# Reshaping a minibinder for a molybdenum-pterin-binding protein

The starting design is an 83-residue minibinder with two helices, both resting against a molybdenum-pterin-binding protein from Thermocrinis. The structures and binding outcomes here are all computed, and none comes from an experiment.

Target sequence, possibly a single domain: MNTIKGTVVSVNSANGLCEVEVKTPLGSIYAVVLESPGEAEFVKQNKQVRCVFKETEVLLLREKVSQINLFEGTVRSLEKGRVLSTLVVDCKGQEIRVMLTSRQVDTLGLSQGKEVYMLLSPMHVVLEAEDE

Starting design: GPGGPVYTKEELQEFREELKAFQKAYYKLARKHEAILRRGPRSGKELSEEDREFVQSFQQLDQKYDEMFQKFLEMHAAYERNQ

The two are predicted to dock like this:
């Protein structure tokens, strides 16, 4: 599980579904949350939040694409199993845990020191209040 | 009917609250699931019976979460189309 701290900079909502932009050390993370403005105090501009997302929901690419929630990083470590591999990707001093199949690792030619792009769907990011 | 199902605002809100509660429980269990999966590459050993049962149960939970989330997005889109 990944947890990245940030500050809410914009909120776009309709009928209990919000798109929230969070400024983080990675850059802006967009998240689709199940809140309305005023329901949760942390869904407000300038509030501190944690962006939470699963290791299995991070896609890795070898080339840049035109998308939101795209973050350039370097493979810091790789622990390869028979079926599953776990990686740590360094992005601007943040360590992001990624879990792929070992076939994905082989197909992408991943190893320590490789440059990658991390892609994360806004639908796979949840927000938690930083102050509890 | 043509254009698909219609939902009231109250139906949308009630389902959203159910989904929010489920999401909270789901992410708590997802942390355990990821911890179990990480042990495989390190040890090279097969999962314990308890861990294997948890992984199997979590797969069903994961499918239910995806179905509920998809359902909510469909309800939300239908509600907005009929506004």

The binder's first helix makes most of the contact. It runs from the target's Leu34 and neighboring acidic residues, past Val126, Met1 and Lys54, to Leu84 and Met99. The second helix lies beside the target's Ala14, Asn15, Leu17 and Met123. Each round makes its replacements in the running best, which is initially this design.

1. Histidine goes in place of both Lys9 and Arg16. Lys9 grazes the target's Asn15, while Arg16 touches its Gly16 and Leu34, hydrogen-bonds to Ser36 and pairs with Glu39. From what the model says, the change likely diminishes binding. His9 finds no steady partner, and His16 keeps the target's Gly16 and Leu34 but loses Ser36 and Glu39. Histidine probably lacks the reach and charge this acidic loop favors.

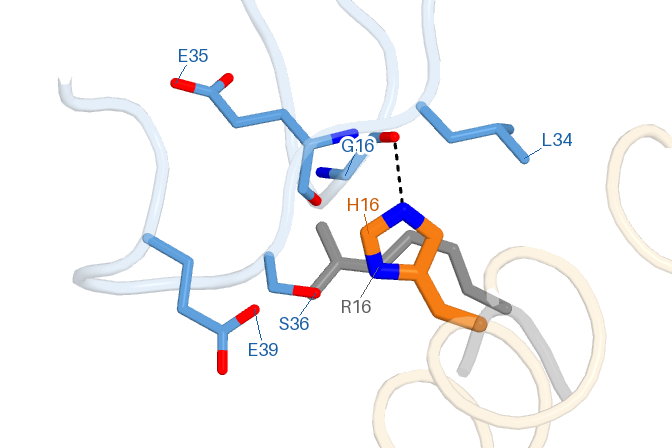
Histidine in place of Arg16 beside the target's Gly16, Leu34, Ser36 and Glu39, with the old side chain gray, the new one orange and target residues blue. Each close-up shows one of several predicted models, with close polar atoms joined by dashes; only those that persist from model to model count as bonds in the text.

2. Leucine goes in place of Pro41, which rests on the target's Leu84, and tyrosine in place of Phe58, which has no steady contact. For this variant, predicted affinity rises, and it becomes the running best. Leu41 spreads across the target's Glu79, Gly81, Leu84 and Ser85, while Tyr58 brushes Lys54. Fuller coverage around Leu84 is a plausible reason, though either replacement could contribute.

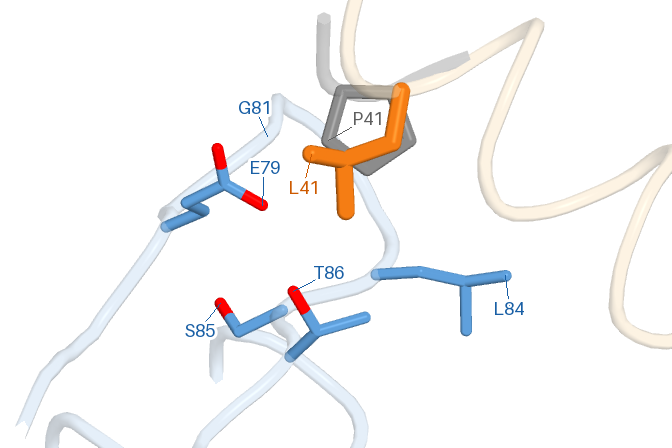
Leucine in place of Pro41, with the target's Glu79, Gly81, Leu84 and Ser85.

3. Next come tyrosine in place of Arg16, the partner of the target's Ser36 and Glu39, and phenylalanine in place of Arg31, which now meets the target's Met1 and Glu128. Against the running best, the pair likely loses on binding by a wide margin. Tyr16 lies along the target's loop from Leu34 to Pro37, and Phe31 hardly reaches Met1. Both arginine salt bridges vanish, as does the one from the binder's Lys20, and ring contacts apparently cannot compensate.

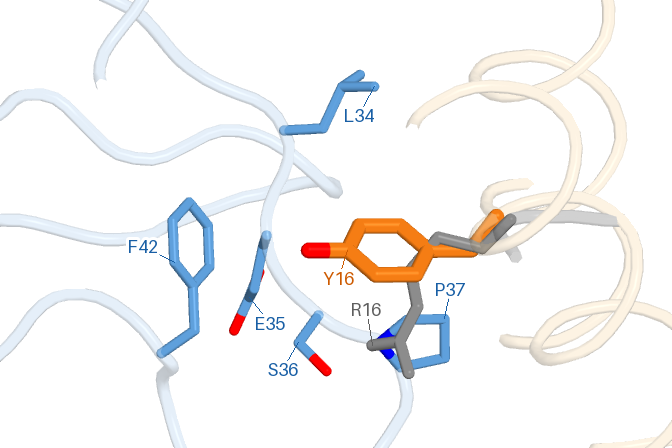
Tyrosine in place of Arg16 near the target's Leu34, Glu35, Ser36 and Pro37, with the old binder overlaid on the new pose.

4. This round puts phenylalanine in place of Tyr26, which hydrogen-bonds to the target's Lys54, and lysine in place of Phe72, which covers the target's Leu17 and Leu34. Binding-wise, the variant is predicted to be impaired. Phe26 touches Lys54 but has no hydroxyl to offer it. Lys72 leaves Leu17 and bonds to the target's Gly16 backbone, while the binder's Arg16 loses its bonds to Gly16 and Ser36. A charge may sit poorly between those leucines.

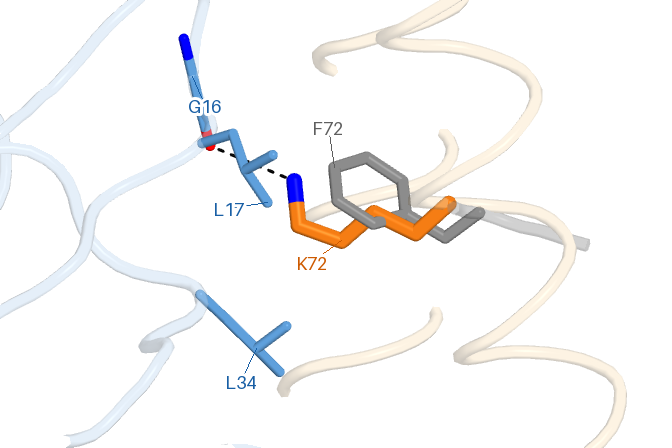
Lysine in place of Phe72, with the target's Gly16, Leu17 and Leu34.

5. The binder is altered by proline in place of Glu18, arginine in place of Gln23 and isoleucine in place of His76. Glu18 has no steady contact, Gln23 touches the target's Val126, and His76 bonds to its Ala14 backbone while lying against Asn15 and Leu17. The predicted grip is loosened. Arg23 adds backbone bonds to the target's Val32 and Met123, but Ile76 retains only Leu17. Pro18 makes no contact and may disturb the helix.

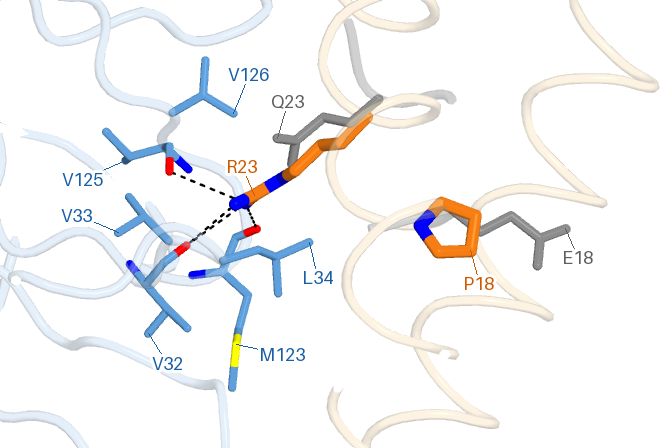
Arginine in place of Gln23 and proline in place of Glu18, with the target's Val32, Met123 and Val126.

6. Histidine goes in place of Leu37, which sits on the target's Leu84 and Met99, and proline returns in place of Leu41, which covers the area around Leu84. From what the model says, this likely diminishes binding sharply. His37 keeps the same partners, but Pro41 has no steady contact. The hydrophobic patch probably suffers from having both less cover and a more polar neighbor.

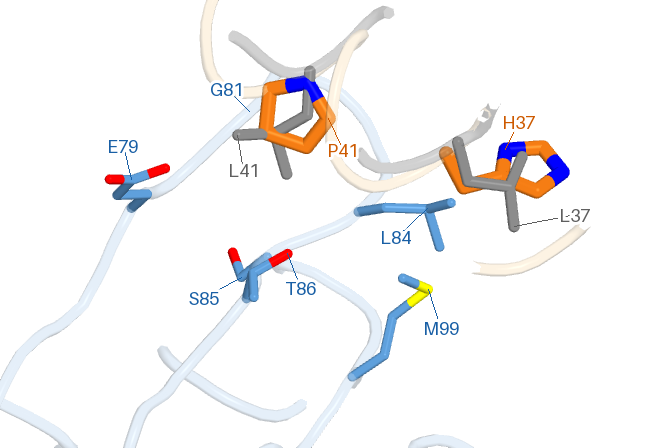
Proline in place of Leu41 and histidine in place of Leu37, with the target's Glu79, Leu84 and Met99.

7. Here the replacements are tryptophan in place of Arg31, isoleucine in place of His76 and aspartate in place of Glu80. The old residues bond to the target's Glu128, Ala14 and Asn15, respectively. Predicted affinity falls steeply relative to the running best. Asp80 still bonds to Asn15 and Trp31 touches the target's Met1, but the links to Glu128 and Ala14 disappear. The binder's Asp62 also loses the target's Lys54, so the cost may be spread over several polar contacts.

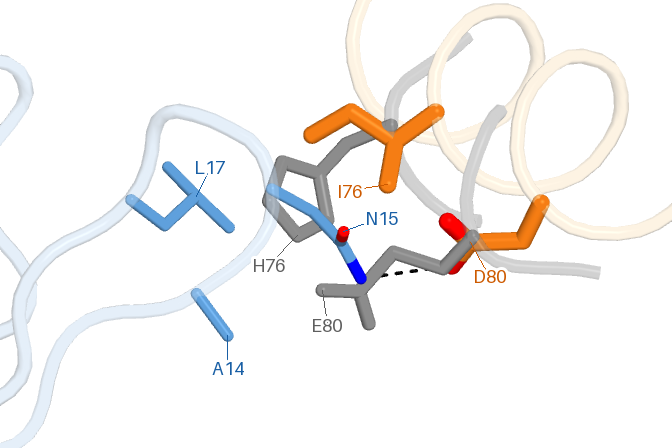
Isoleucine in place of His76 and aspartate in place of Glu80, with the target's Ala14, Asn15 and Leu17.

8. Lysine goes in place of Leu19, which leans on the target's Leu34, and leucine in place of Arg42, which pairs with the target's Glu79. Against the running best, the variant likely loses heavily on binding. Both new residues touch the same partners, but Leu42 cannot form the salt bridge, and the binder's Lys20 slips off Leu34. Putting a charge against a leucine and a hydrocarbon against an acid plausibly mismatches both sites.

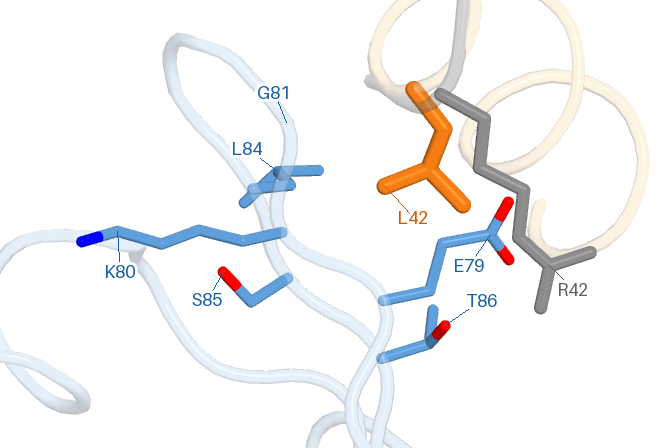
Leucine in place of Arg42 near the target's Glu79 and Leu84, with the old binder overlaid on the new pose.

9. Threonine goes in place of Leu12, which skims the target's Asn15, and tyrosine in place of Lys20, which touches the target's Leu34 and pairs with Glu35 and Glu39. Binding-wise, the variant is predicted to be badly impaired. Thr12 has no steady contact, and Tyr20 rests on the target's Leu34 and Ser36. The binder's Arg16 also loses its bonds to Gly16, Ser36 and Glu39. Leaving the acidic loop without its salt bridges is the likely cost.

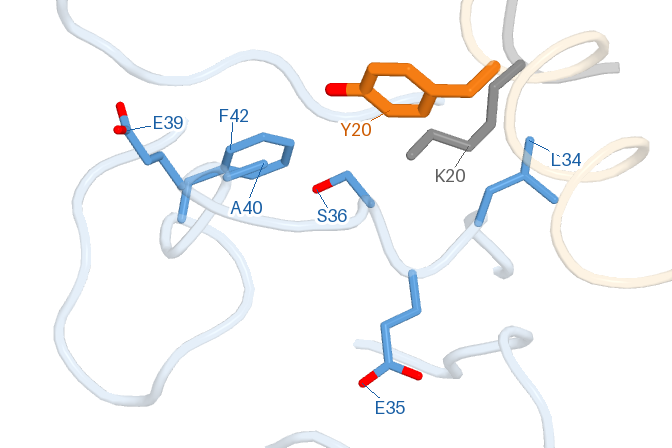
Tyrosine in place of Lys20, with the target's Leu34, Glu35, Ser36 and Glu39.

10. The binder is altered by isoleucine in place of Pro5 and glutamate in place of Gln56, two positions with no steady target contact. Its predicted grip stays about as it was, and the running best is retained. Neither new residue engages the target, which probably explains the tie.

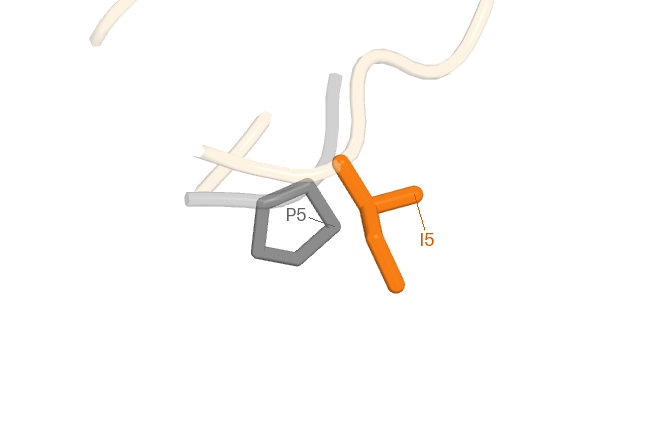
Isoleucine in place of Pro5, with no target residue near enough to draw.

11. Arginine goes in place of Tyr26, the partner of the target's Lys54, and isoleucine in place of His76, the partner of its Ala14 backbone. From what the model says, the pair likely diminishes binding greatly. Arg26 brings a positive charge close to Lys54, where repulsion is expected. Ile76 touches the target's Asn15 and Leu17, but its side chain cannot hydrogen-bond to Ala14. Both changes may hurt.

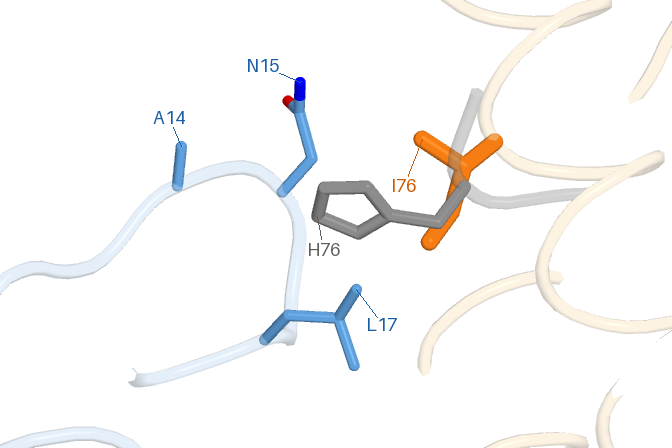
Isoleucine in place of His76, with the target's Ala14, Asn15 and Leu17.

12. This round puts aspartate in place of Glu34, isoleucine in place of Leu37 and valine in place of Glu80. Glu34 bonds to the backbone of the target's Met1 and Glu55, Leu37 covers its Leu84 and Met99, and Glu80 bonds to its Asn15. For this variant, predicted affinity drops a long way. Asp34 loses the Glu55 bond, Ile37 loses Leu84, and Val80 merely touches Asn15. Even conservative replacements seem to matter where length and branching set the fit.

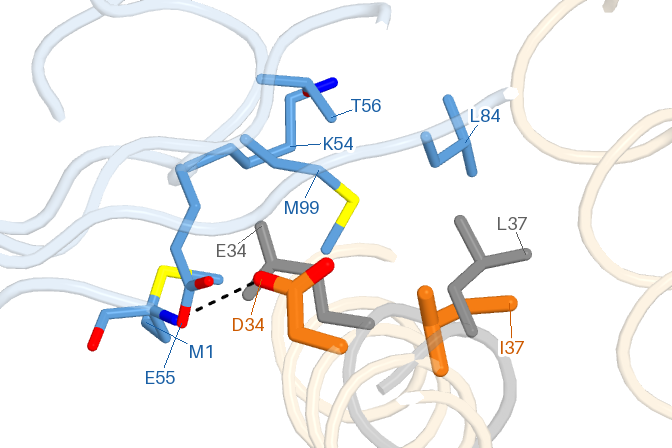
Aspartate in place of Glu34 and isoleucine in place of Leu37, with the target's Met1, Glu55, Leu84 and Met99.

13. Leucine goes in place of Arg38, which pairs with the target's Glu55 and touches Thr86 near Arg97. Asparagine goes in place of Tyr79, which rests on the target's Asn15. Against the running best, the variant likely loses on binding. Leu38 keeps only Thr86, Asn79 scarcely reaches Asn15, and the binder's Glu80 loses its bond there. Relief from the like charge of Arg97 apparently does not offset these losses.

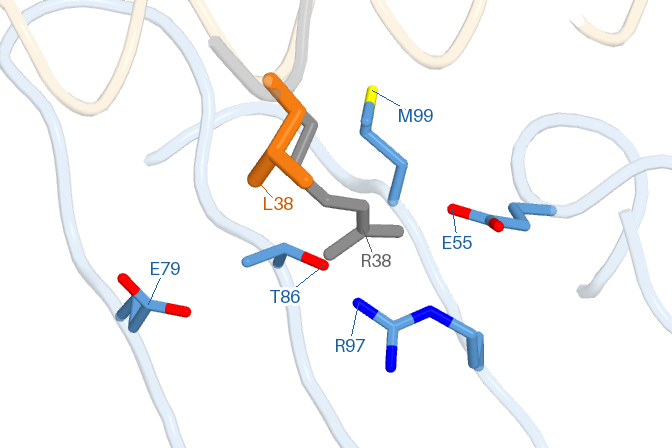
Leucine in place of Arg38, with the target's Glu55, Thr86 and Arg97.

14. Next are glutamine in place of Arg31, which meets the target's Met1 and Glu128, and valine in place of Tyr58, at the fringe of the target's Lys54. Binding-wise, the variant is predicted to be impaired. Gln31 keeps only Met1, Val58 has no steady contact, and the binder's Asp62 parts from Lys54. The missing salt bridges offer a reasonable explanation.

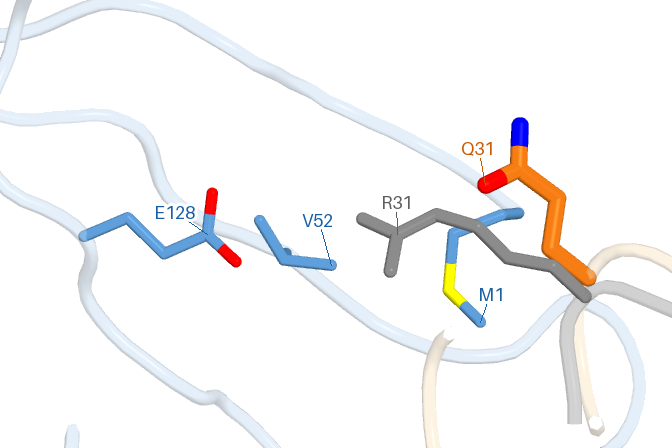
Glutamine in place of Arg31, with the target's Met1, Val52 and Glu128.

15. The binder is altered by lysine in place of Arg42, the partner of the target's Glu79, and tryptophan in place of His76, the partner of its Ala14. The predicted grip is roughly unchanged, so the running best stays. Lys42 only grazes Glu79, suggesting that this salt bridge is dispensable. Trp76 preserves the Ala14 bond and the contacts with the target's Asn15 and Leu17, probably because it offers a ring NH, as histidine does.

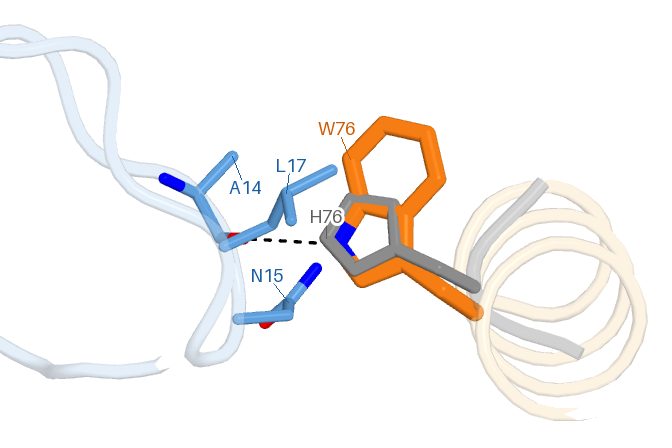
Tryptophan in place of His76, with the target's Ala14, Asn15 and Leu17.

16. Leucine goes in place of Glu17, valine in place of Leu41 and lysine in place of Gln60. Glu17 sits near the target's like-charged Glu39, Leu41 covers the area around its Leu84, and Gln60 has no steady contact. From what the model says, the combination likely enhances binding, and it becomes the running best. The binder's new Leu17 just brushes Glu39, Val41 touches the target's Glu79, Leu84 and Thr86, and Lys60 stays clear. Removing an acid-to-acid repulsion may help, though no replacement is tested alone.

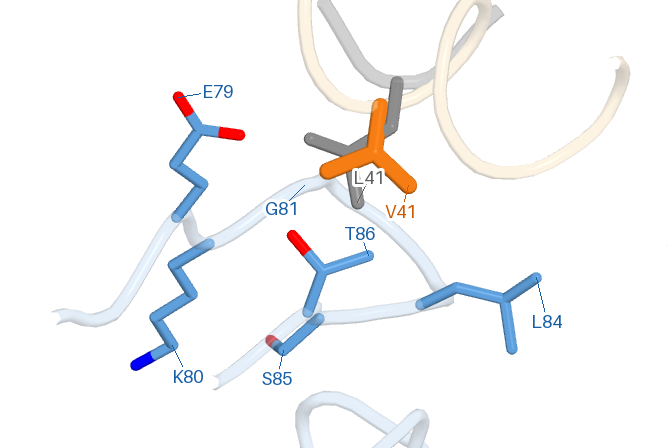
Valine in place of Leu41, with the target's Glu79, Leu84 and Thr86.

17. Leucine goes in place of Gln13, which skims the target's Glu39, and aspartate in place of Tyr26, which hydrogen-bonds to the target's Lys54. Predicted affinity rises relative to the running best, and both replacements are carried forward. Leu13 lightly touches the target's Asn15 and Gly16, while Asp26 forms a salt bridge with Lys54. Charge pairing is the likelier explanation, and it fits the poorer predictions for variants with phenylalanine or arginine at position 26.

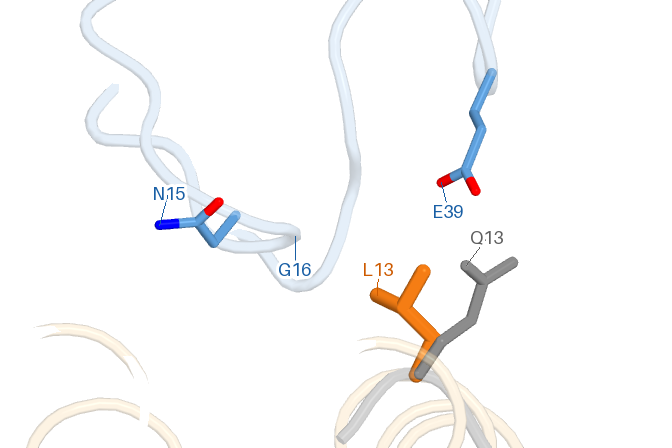
Leucine in place of Gln13, with the target's Asn15, Gly16 and Glu39.

18. This round puts proline in place of Lys20, phenylalanine in place of Tyr27 and asparagine in place of His76. The old residues bond to the target's Glu35, His124 backbone and Ala14 backbone, respectively. Against the running best, the variant likely loses on binding by a large margin. All of those bonds go, although Pro20 touches the target's Leu34, Phe27 nestles among Met1, Val52, Lys54 and Val126, and Asn76 touches Asn15. The lost bonds and a proline within the helix probably share the cost.

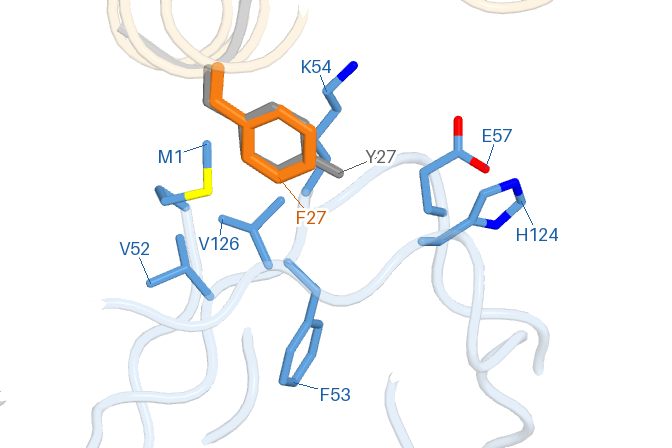
Phenylalanine in place of Tyr27, with the target's Met1, Val52, Lys54, His124 and Val126.

The overall best is the design from round 17, predicted to bind far better than the start through a confidently modelled interface. It carries Leu13, Leu17, Asp26, Val41, Tyr58 and Lys60.

Final design: GPGGPVYTKEELLEFRLELKAFQKADYKLARKHEAILRRGVRSGKELSEEDREFVQSYQKLDQKYDEMFQKFLEMHAAYERNQ

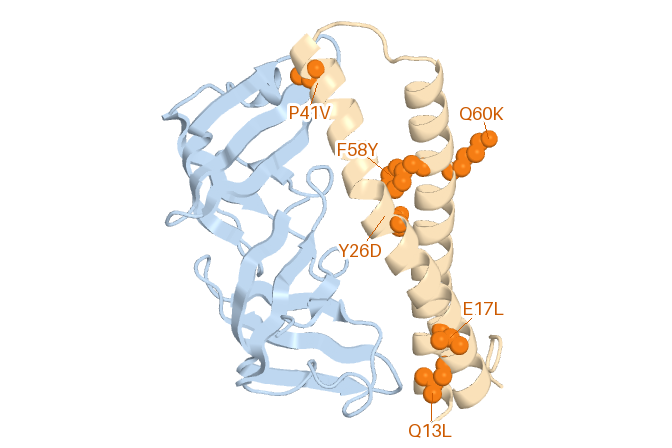
The whole final complex, with the target pale blue, the binder pale orange and side chains that differ from the start as orange spheres.

What does this target want? Every round changes several residues together, so the preferences are inferred, but the predictions favor matching its local charges. The binder's Arg16 and Lys20 supply long, positive side chains for the target's Glu35 and Glu39, and Arg38 does the same for Glu55. The target's Lys54 suits acids at binder positions 26 and 62, with a hydrogen bond from Tyr58.

The predictions also favor hydrophobic cover, with the binder's Leu19 and Phe72 over the target's Leu34, and Leu37 plus valine or leucine at position 41 around the target's Leu84. Hydrogen bonds to the target's backbone call for tyrosine at binder position 27, glutamate at 34, and a ring NH from histidine or tryptophan at 76. The binder's Tyr79 and Glu80 hold the target's Asn15, and Arg31 is worth keeping beside its Met1.

The models argue against an acid at binder position 17, a positive charge at 26, lysine at 19 or 72, and new prolines within the first helix. They also disfavor trading the binder's Arg16 or Lys20 for a ring, even one that fits closely against the target.